The surface covered by the binder combined an exposed strand edge, a largely hydrophobic helical patch and scattered charged side chains. It belonged to the regulatory subunit of cAMP-dependent protein kinase from Desulfobacteraceae.

Target sequence: MSQELELLKKNTIFSSLEPADLKHLGSLMEPFDVQEGETLANRGEEAARFFILASGTLLVAMDGGKALVMEHPGDFIAMEILSSKGKYTSTVKALEQGLVFAIQRNDFIALIQEDSPMADQIMYQWRIFLEDTAPFVEQEEATGFEYHY

Starting design, a 90-residue minibinder: QKYTITVYKINDDGGEYSPDARRAIDELFEDALEDFFEGLEDELSEILFFLFLLYFFYLFSSDRPRYLYEFDDENIDAEEIYEAVKRARQ

Predicted starting complex, target first:
């Protein structure tokens, strides 16, 4: 089983796809190493690809002074560009050395358009996920802290 | 540069989330939704909209803990955010 397929199985969005569909999606994944401090995407620049984290930790810096830390293998980063105006809405930087896979936006959209049963399965799994998770929103972590420097 | 950093731990087991965390997530969602409709293409919009919604819910409703950092300087750039988050994580 390839590293690509193992990563896809770690993400509940895609983990239930049939093996052939997982292989097809995995074939679109292109690996690259990242170093601490490396920028993968700049907010406002043309966006053609989104990312899947294999190892390491990524910072997603968004407009308005907010940032999200992505550190779980299988996490998708910058996937919002699938619907975007063709530009990144965040800056993505590596907080440590790691391995990342990239998927070209157009390759993914072509796959979804080409394989309607795969698209239907994705939408079905997301509906199940929403039914299990939407009432759970009130159970999310309710802590925070502040500091100055 | 002087600013306040608030850190929210999202999707932790059994915890209640603060109203401030909910507000911050709602603001991110509203901004992302606005960007989505600006870039919308009619032929694929339904599937892409569902993927957008479900991806956003995945980020903030999964069982995987995440950290959201919020700065009271809304104009802070990405390089300063990177350095501040690195220091905060030490």
């Amino acid at each position: 089983m390839s590293q690509e397929l193992e990563l896809l199985k770690k993400n509940t969005i895609f983990s239930s796809l049939e093996p052939a569909d997982l292989k097809h999606l995995g074939s679109l994944m292109e690996p690259f190493d990242v170093q601490e401090g490396e920028t993968l995407a700049n907010r406002g620049e043309e966006a053609a690809r989104f990312f899947i984290l294999a190892s390491g930790t990524l910072l997603v810096a968004m407009d308005g002074g907010k940032a999200l830390v992505m550190e779980h293998p299988g996490d998708f980063i910058a996937m919002e560009i699938l619907s975007s105006k063709g530009k990144y809405t965040s800056t993505v930087k590596a907080l440590e050395q790691g391995l990342v896979f990239a998927i070209q936006r157009n390759d993914f959209i072509a796959l979804i358009q080409e394989d309607s049963p795969m698209a239907d399965q994705i939408m079905y799994q997301w509906r199940i996920f929403l039914e299990d998770t939407a009432p759970f929103v009130e159970q999310e972590e309710a802590t925070g802290f502040e500091y100055h420097y | 540069q002087k600013y306040t950093i608030t850190v929210y731990k999202i999707n932790d087991d059994g915890g209640e989330y603060s109203p401030d965390a909910r507000r911050a997530i709602d603001e991110l969602f509203e901004d992302a939704l606005e960007d989505f409709f600006e870039g919308l293409e009619d032929e694929l919009s339904e599937i892409l909209f569902f993927l957008f919604l479900l991806y956003f819910f995945y980020l903030f409703s999964s069982d995987r803990p995440r950290y959201l950092y919020e700065f009271d300087d809304e104009n802070i750039d990405a390089e300063e955010i990177y350095e501040a988050v690195k220091r905060a994580r030490q």

The binder's second strand paired with target residues G65 to V69. Its second helix lay against target F76, M79, W126 and L130, and its third covered target L59, A61 and L95. All structures and binding effects here were computed and await experimental testing. Each step altered the template, the best design up to that point. Residues are the binder's unless assigned to the target.

## Step 1: A24K+Y69L

With A24K+Y69L, binding was predicted to be poorer, and the template was kept. In the second strand, L69 preserved the backbone bond to target A67 and the contact with target V69. A24 had grazed target K66, whereas K24 found no partner. The binder moved, and E70 lost its salt bridge to target K66. Charge repulsion or the missing aromatic ring may have contributed.

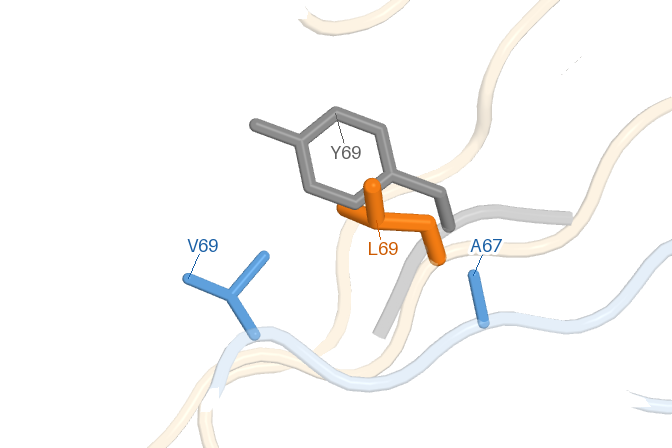
Y69L beside target A67 and V69, with the old side chain gray, the new one orange and target residues blue. These views use one predicted model apiece and draw its polar contacts as dashes; some don't hold up in repeat predictions, and the text doesn't count them.

## Step 2: F36W+P65A

After F36W+P65A, the predicted affinity was about the same, and neither change was retained. The larger ring in the first helix reached target L82 as well as S83. A65 kept proline's hydrogen bond to target H72, as expected of a contact made through the backbone.

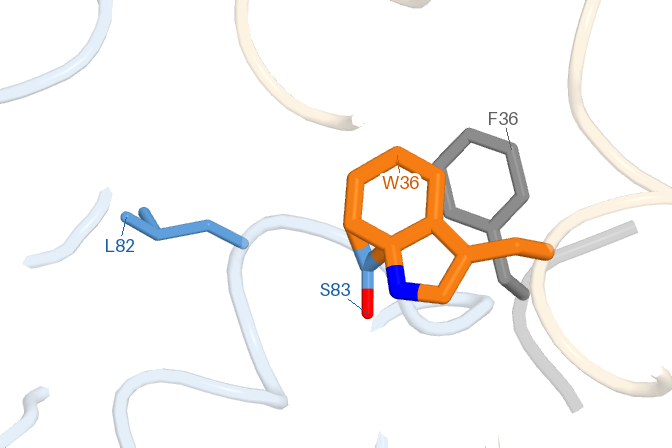
F36W beside target L82 and S83.

## Step 3: G14Q+E16H

Applied to the template, G14Q+E16H was binding-neutral in the model and was set aside. Neither loop position engaged the target before or after, which probably explained the indifference.

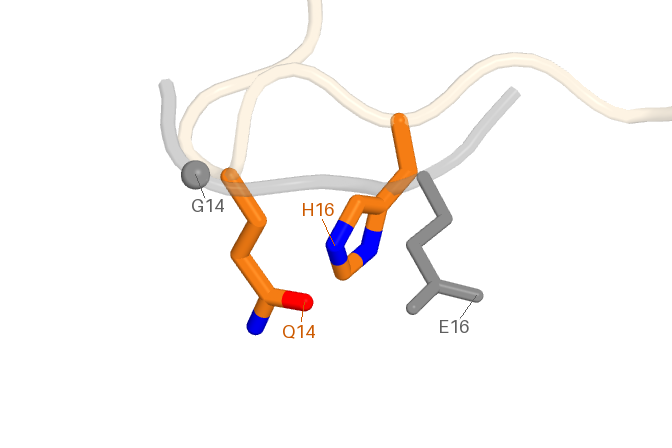
G14Q+E16H, with the old binder overlaid on the new pose and no target residue near enough to draw.

## Step 4: R66Y

The R66Y variant's predicted grip was no tighter or looser than before, so arginine stayed. R66, in the second strand, had touched target M70 and formed a salt bridge with target D75. In a shifted pose, tyrosine lay against target M70 and H72 and hydrogen-bonded to D75, suggesting that the positive charge was dispensable.

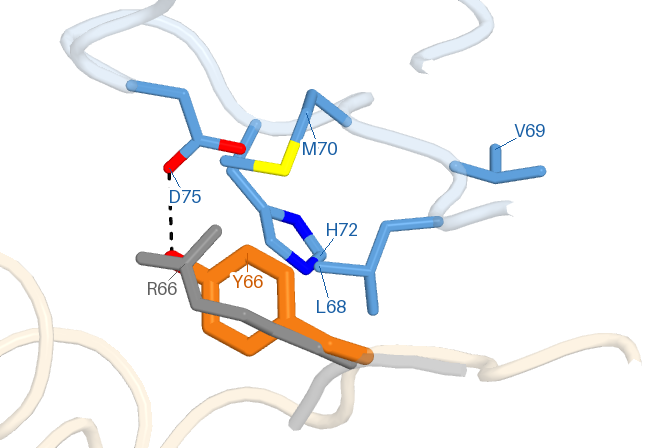
R66Y with target M70, H72 and D75.

## Step 5: F57N+L68R

According to the model, F57N+L68R likely diminished binding, and it was dropped. In the second helix, N57 touched target F129 instead of L130. R68 still met target L68, but E27 and L28 lost hold of target K66. Both changes put polar groups into hydrophobic contacts, so either could have been costly.

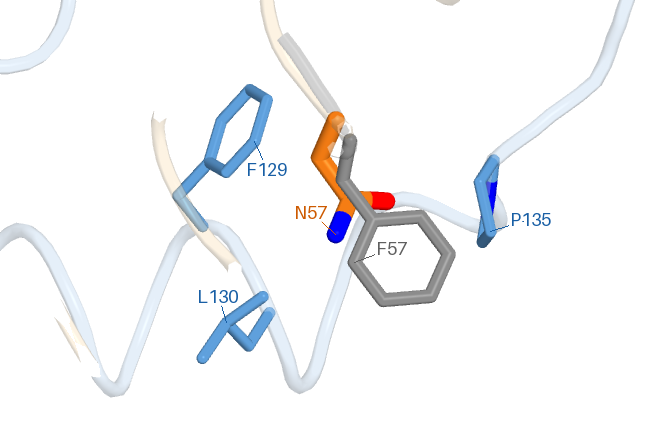
F57N near target F129, L130 and P135.

## Step 6: E79D

What E79D did to predicted binding was essentially nothing, and the template stood. The shorter acid in the third helix still formed the salt bridge with target K93, so the extra reach of glutamate seemed unnecessary.

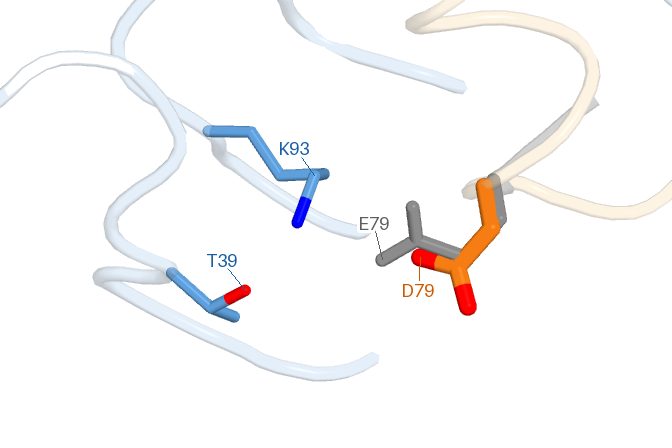
E79D with target T39 and K93.

## Step 7: E38K

With E38K, binding was expected to be comparable, and the change was not adopted. Both side chains at this first-helix position only brushed target K85, probably too lightly for charge reversal to matter.

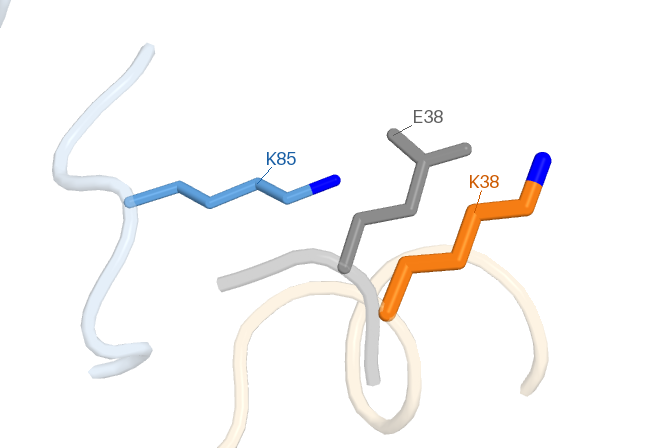
E38K near target K85.

## Step 8: L59V+E70L

After L59V+E70L, the computed affinity hardly moved, leaving the template in place. Valine in the second helix made only glancing contact with target M70, where leucine had rested. L70 stayed against target K66 but could not form a salt bridge. Losing that bridge was therefore unlikely to be the whole explanation for step 1.

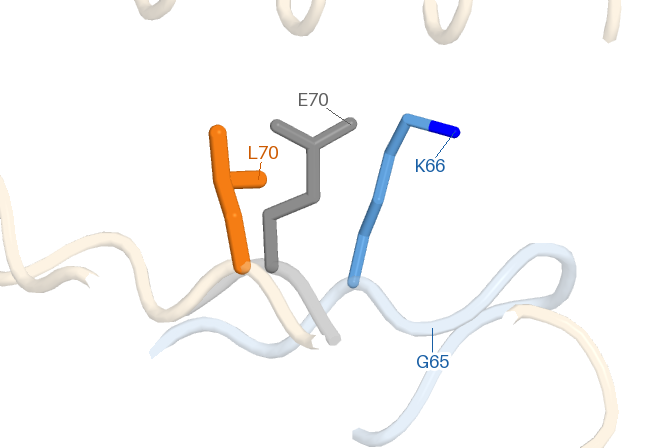
E70L beside target G65 and K66.

## Step 9: R66G

Applied to the template, R66G was predicted to be neutral and was not carried forward. Glycine gave up the contacts with target M70 and D75, while R64 gained a hydrogen bond to the backbone of target H72. R64 also retained its own salt bridge to target D75, which may have made R66 redundant.

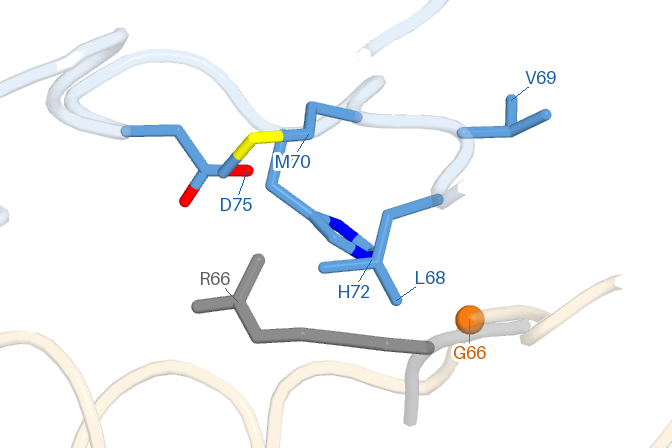
R66G near target M70, H72 and D75.

## Step 10: G39D

The G39D variant's modelled grip matched the template's, and glycine was kept. At the end of the first helix, G39 had skimmed target S83, S84 and K85. Aspartate made no lasting contact, even with the lysine, so little appeared to be gained or lost.

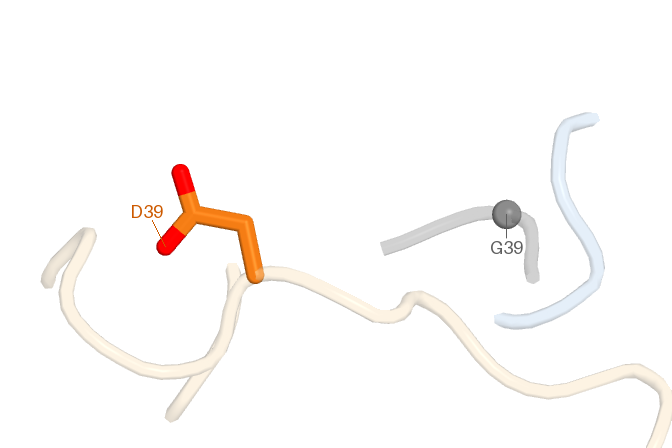
G39D, with the old binder overlaid on the new pose and no target residue in range.

## Step 11: N11A+L68P

The model indicated that N11A+L68P greatly diminished binding, and it was discarded. Loop position 11 lay outside the interface. P68 still touched target L68, but the binder shifted, losing the backbone bonds from P65 to target H72 and from Y67 to target V69. Proline lacks an amide hydrogen and distorts strands, making it the likelier cause, although it was not tested alone.

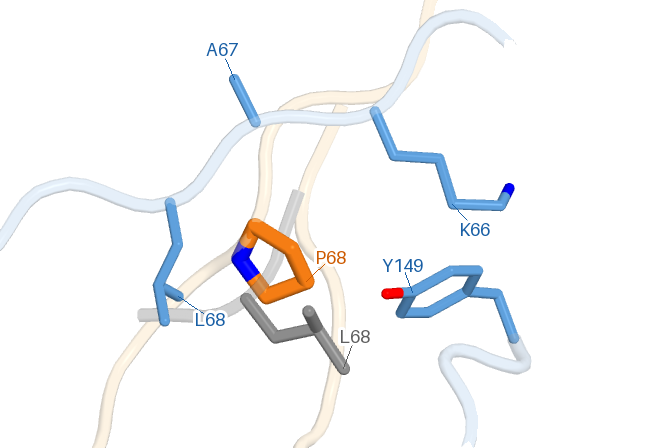
L68P with target K66, A67, L68 and Y149.

## Step 12: F57Y+S61F

What F57Y+S61F did to predicted binding was improve it, and this variant became the template. Y57 met target F129 and A134 in place of L130. Loop residue S61 had scarcely reached target T133 and F136, whereas F61 lay against target Y149. R22 and D26 also picked up target Y149 and Y147, respectively. Fuller coverage of these aromatic residues plausibly helped, but neither change could be credited separately.

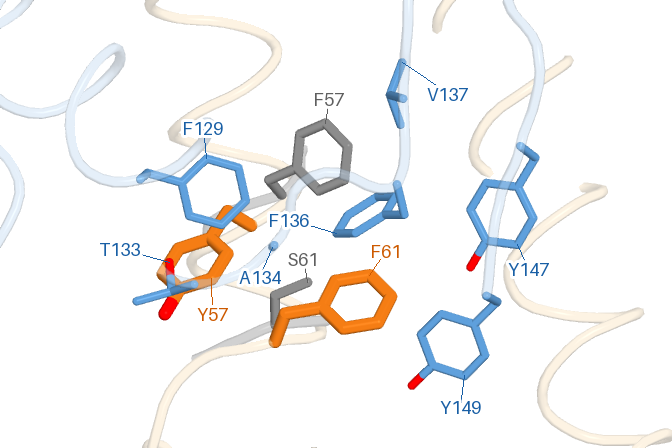
F57Y+S61F with target F129, T133, A134, F136, Y147 and Y149.

## Step 13: L48N

With L48N, binding was predicted to be better, and the change entered the template. Leucine in the second helix had rested on target L82. Asparagine instead sat against target S83 and hydrogen-bonded to its backbone. F36 gained contact with target S84, L51 with target S83, and Y58 with the backbone of target F76, although the new R22 and D26 contacts disappeared. A small amide apparently suited this polar helix end and helped its neighbours settle.

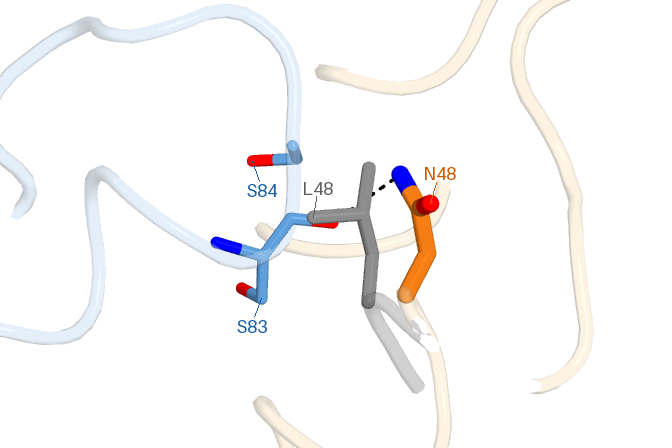
L48N near target S83 and S84, with the old binder overlaid on the new pose.

## Step 14: L54I+R66Y

After L54I+R66Y, the predicted affinity was much lower, and the template was unchanged. Y66 made the same contacts as in step 4. In the second helix, I54 kept target W126 but exchanged target F129 for I13, and N48 lost its backbone bond to target S83. Since R66Y had been neutral on the earlier template, suspicion fell on isoleucine, whose branch near the backbone may have unseated the helix. L54I was not tested alone, however.

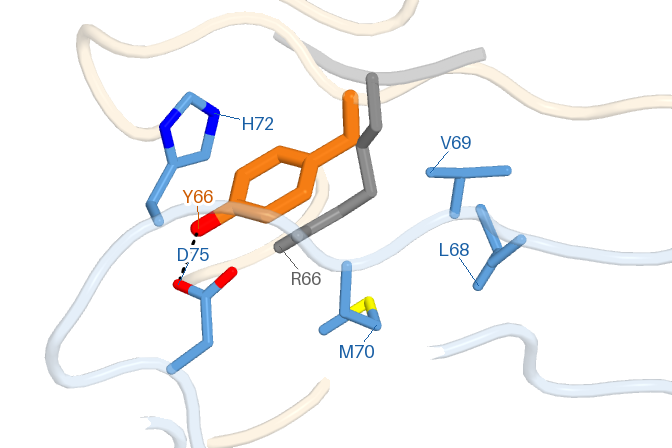
R66Y beside target M70, H72 and D75.

## Step 15: Y55W+A84S

Applied to the template, Y55W+A84S was computed to be binding-neutral and was not kept. Y55, in the second helix, had hydrogen-bonded to the backbone of target F76 and A78. Tryptophan bonded to target E80 instead and stayed against target M79, perhaps an even exchange. Position 84 remained clear of the target.

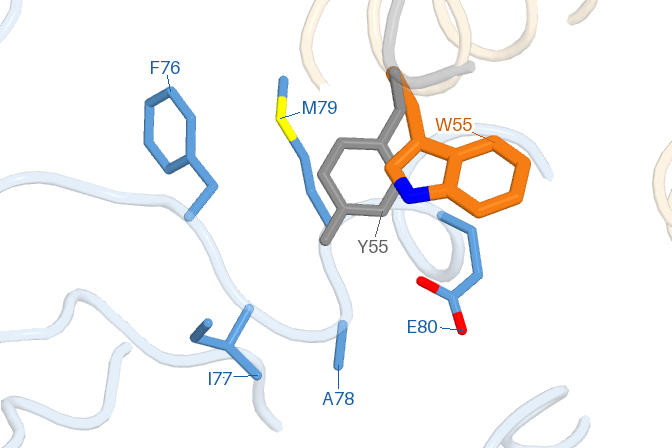
Y55W with target F76, A78, M79 and E80.

## Step 16: L28I+Y55W

The L28I+Y55W variant's predicted grip was likewise no different, so the template stood. W55 repeated its bond to target E80, and I28 in the first helix preserved leucine's contacts with target M62 and K66. Both sites seemed to accept a similar side chain.

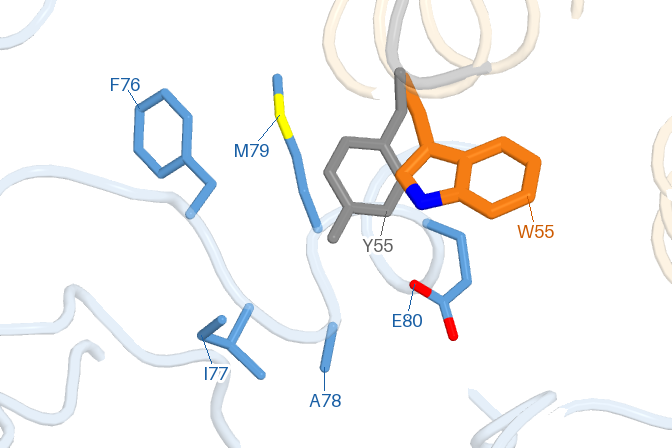
Y55W among target F76, A78, M79 and E80.

## What the predictions favored

The best design carried L48N+F57Y+S61F. It was predicted to bind far better than the starting design, with a confidently modelled interface.

Final design: QKYTITVYKINDDGGEYSPDARRAIDELFEDALEDFFEGLEDELSEINFFLFLLYFYYLFFSDRPRYLYEFDDENIDAEEIYEAVKRARQ

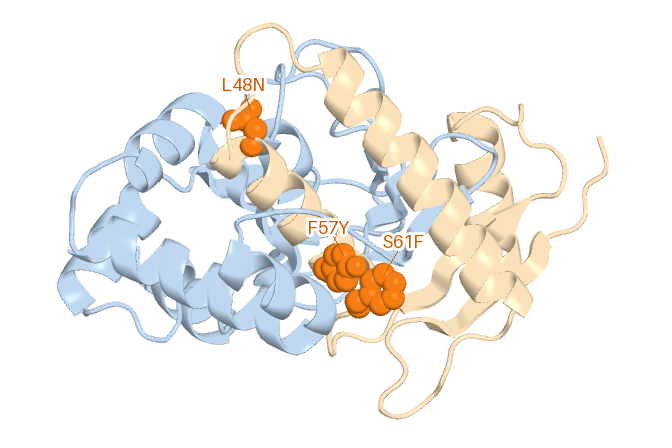
The final complex, with the target pale blue, the binder pale orange and side chains that differ from the start as orange spheres.

The predictions favored an intact second strand, with Y67, Y69 and F71 bonded to the backbone of target V69, A67 and G65, and with leucine at 68. They also favored a hydrophobic second helix, in which F50, L51 and L54 surrounded target W126, and an aromatic residue at 55 lay against target M79. Aromatics at 57 and 61 were favored as a pair, although F61 kept no clear contact in the final model. Position 48 was the polar exception, preferring asparagine that could bond to the backbone of target S83.

Y58 and R64 held target D75, and I81, Y82 and V85 covered the patch around target L59, but none was varied. Positions 38, 66 and 70 tolerated loss or reversal of charge, and either acid served at 79. The changes to avoid, each seen only as part of a pair, were proline or arginine at 68, isoleucine at 54, asparagine at 57, and lysine at 24 combined with leucine at 69.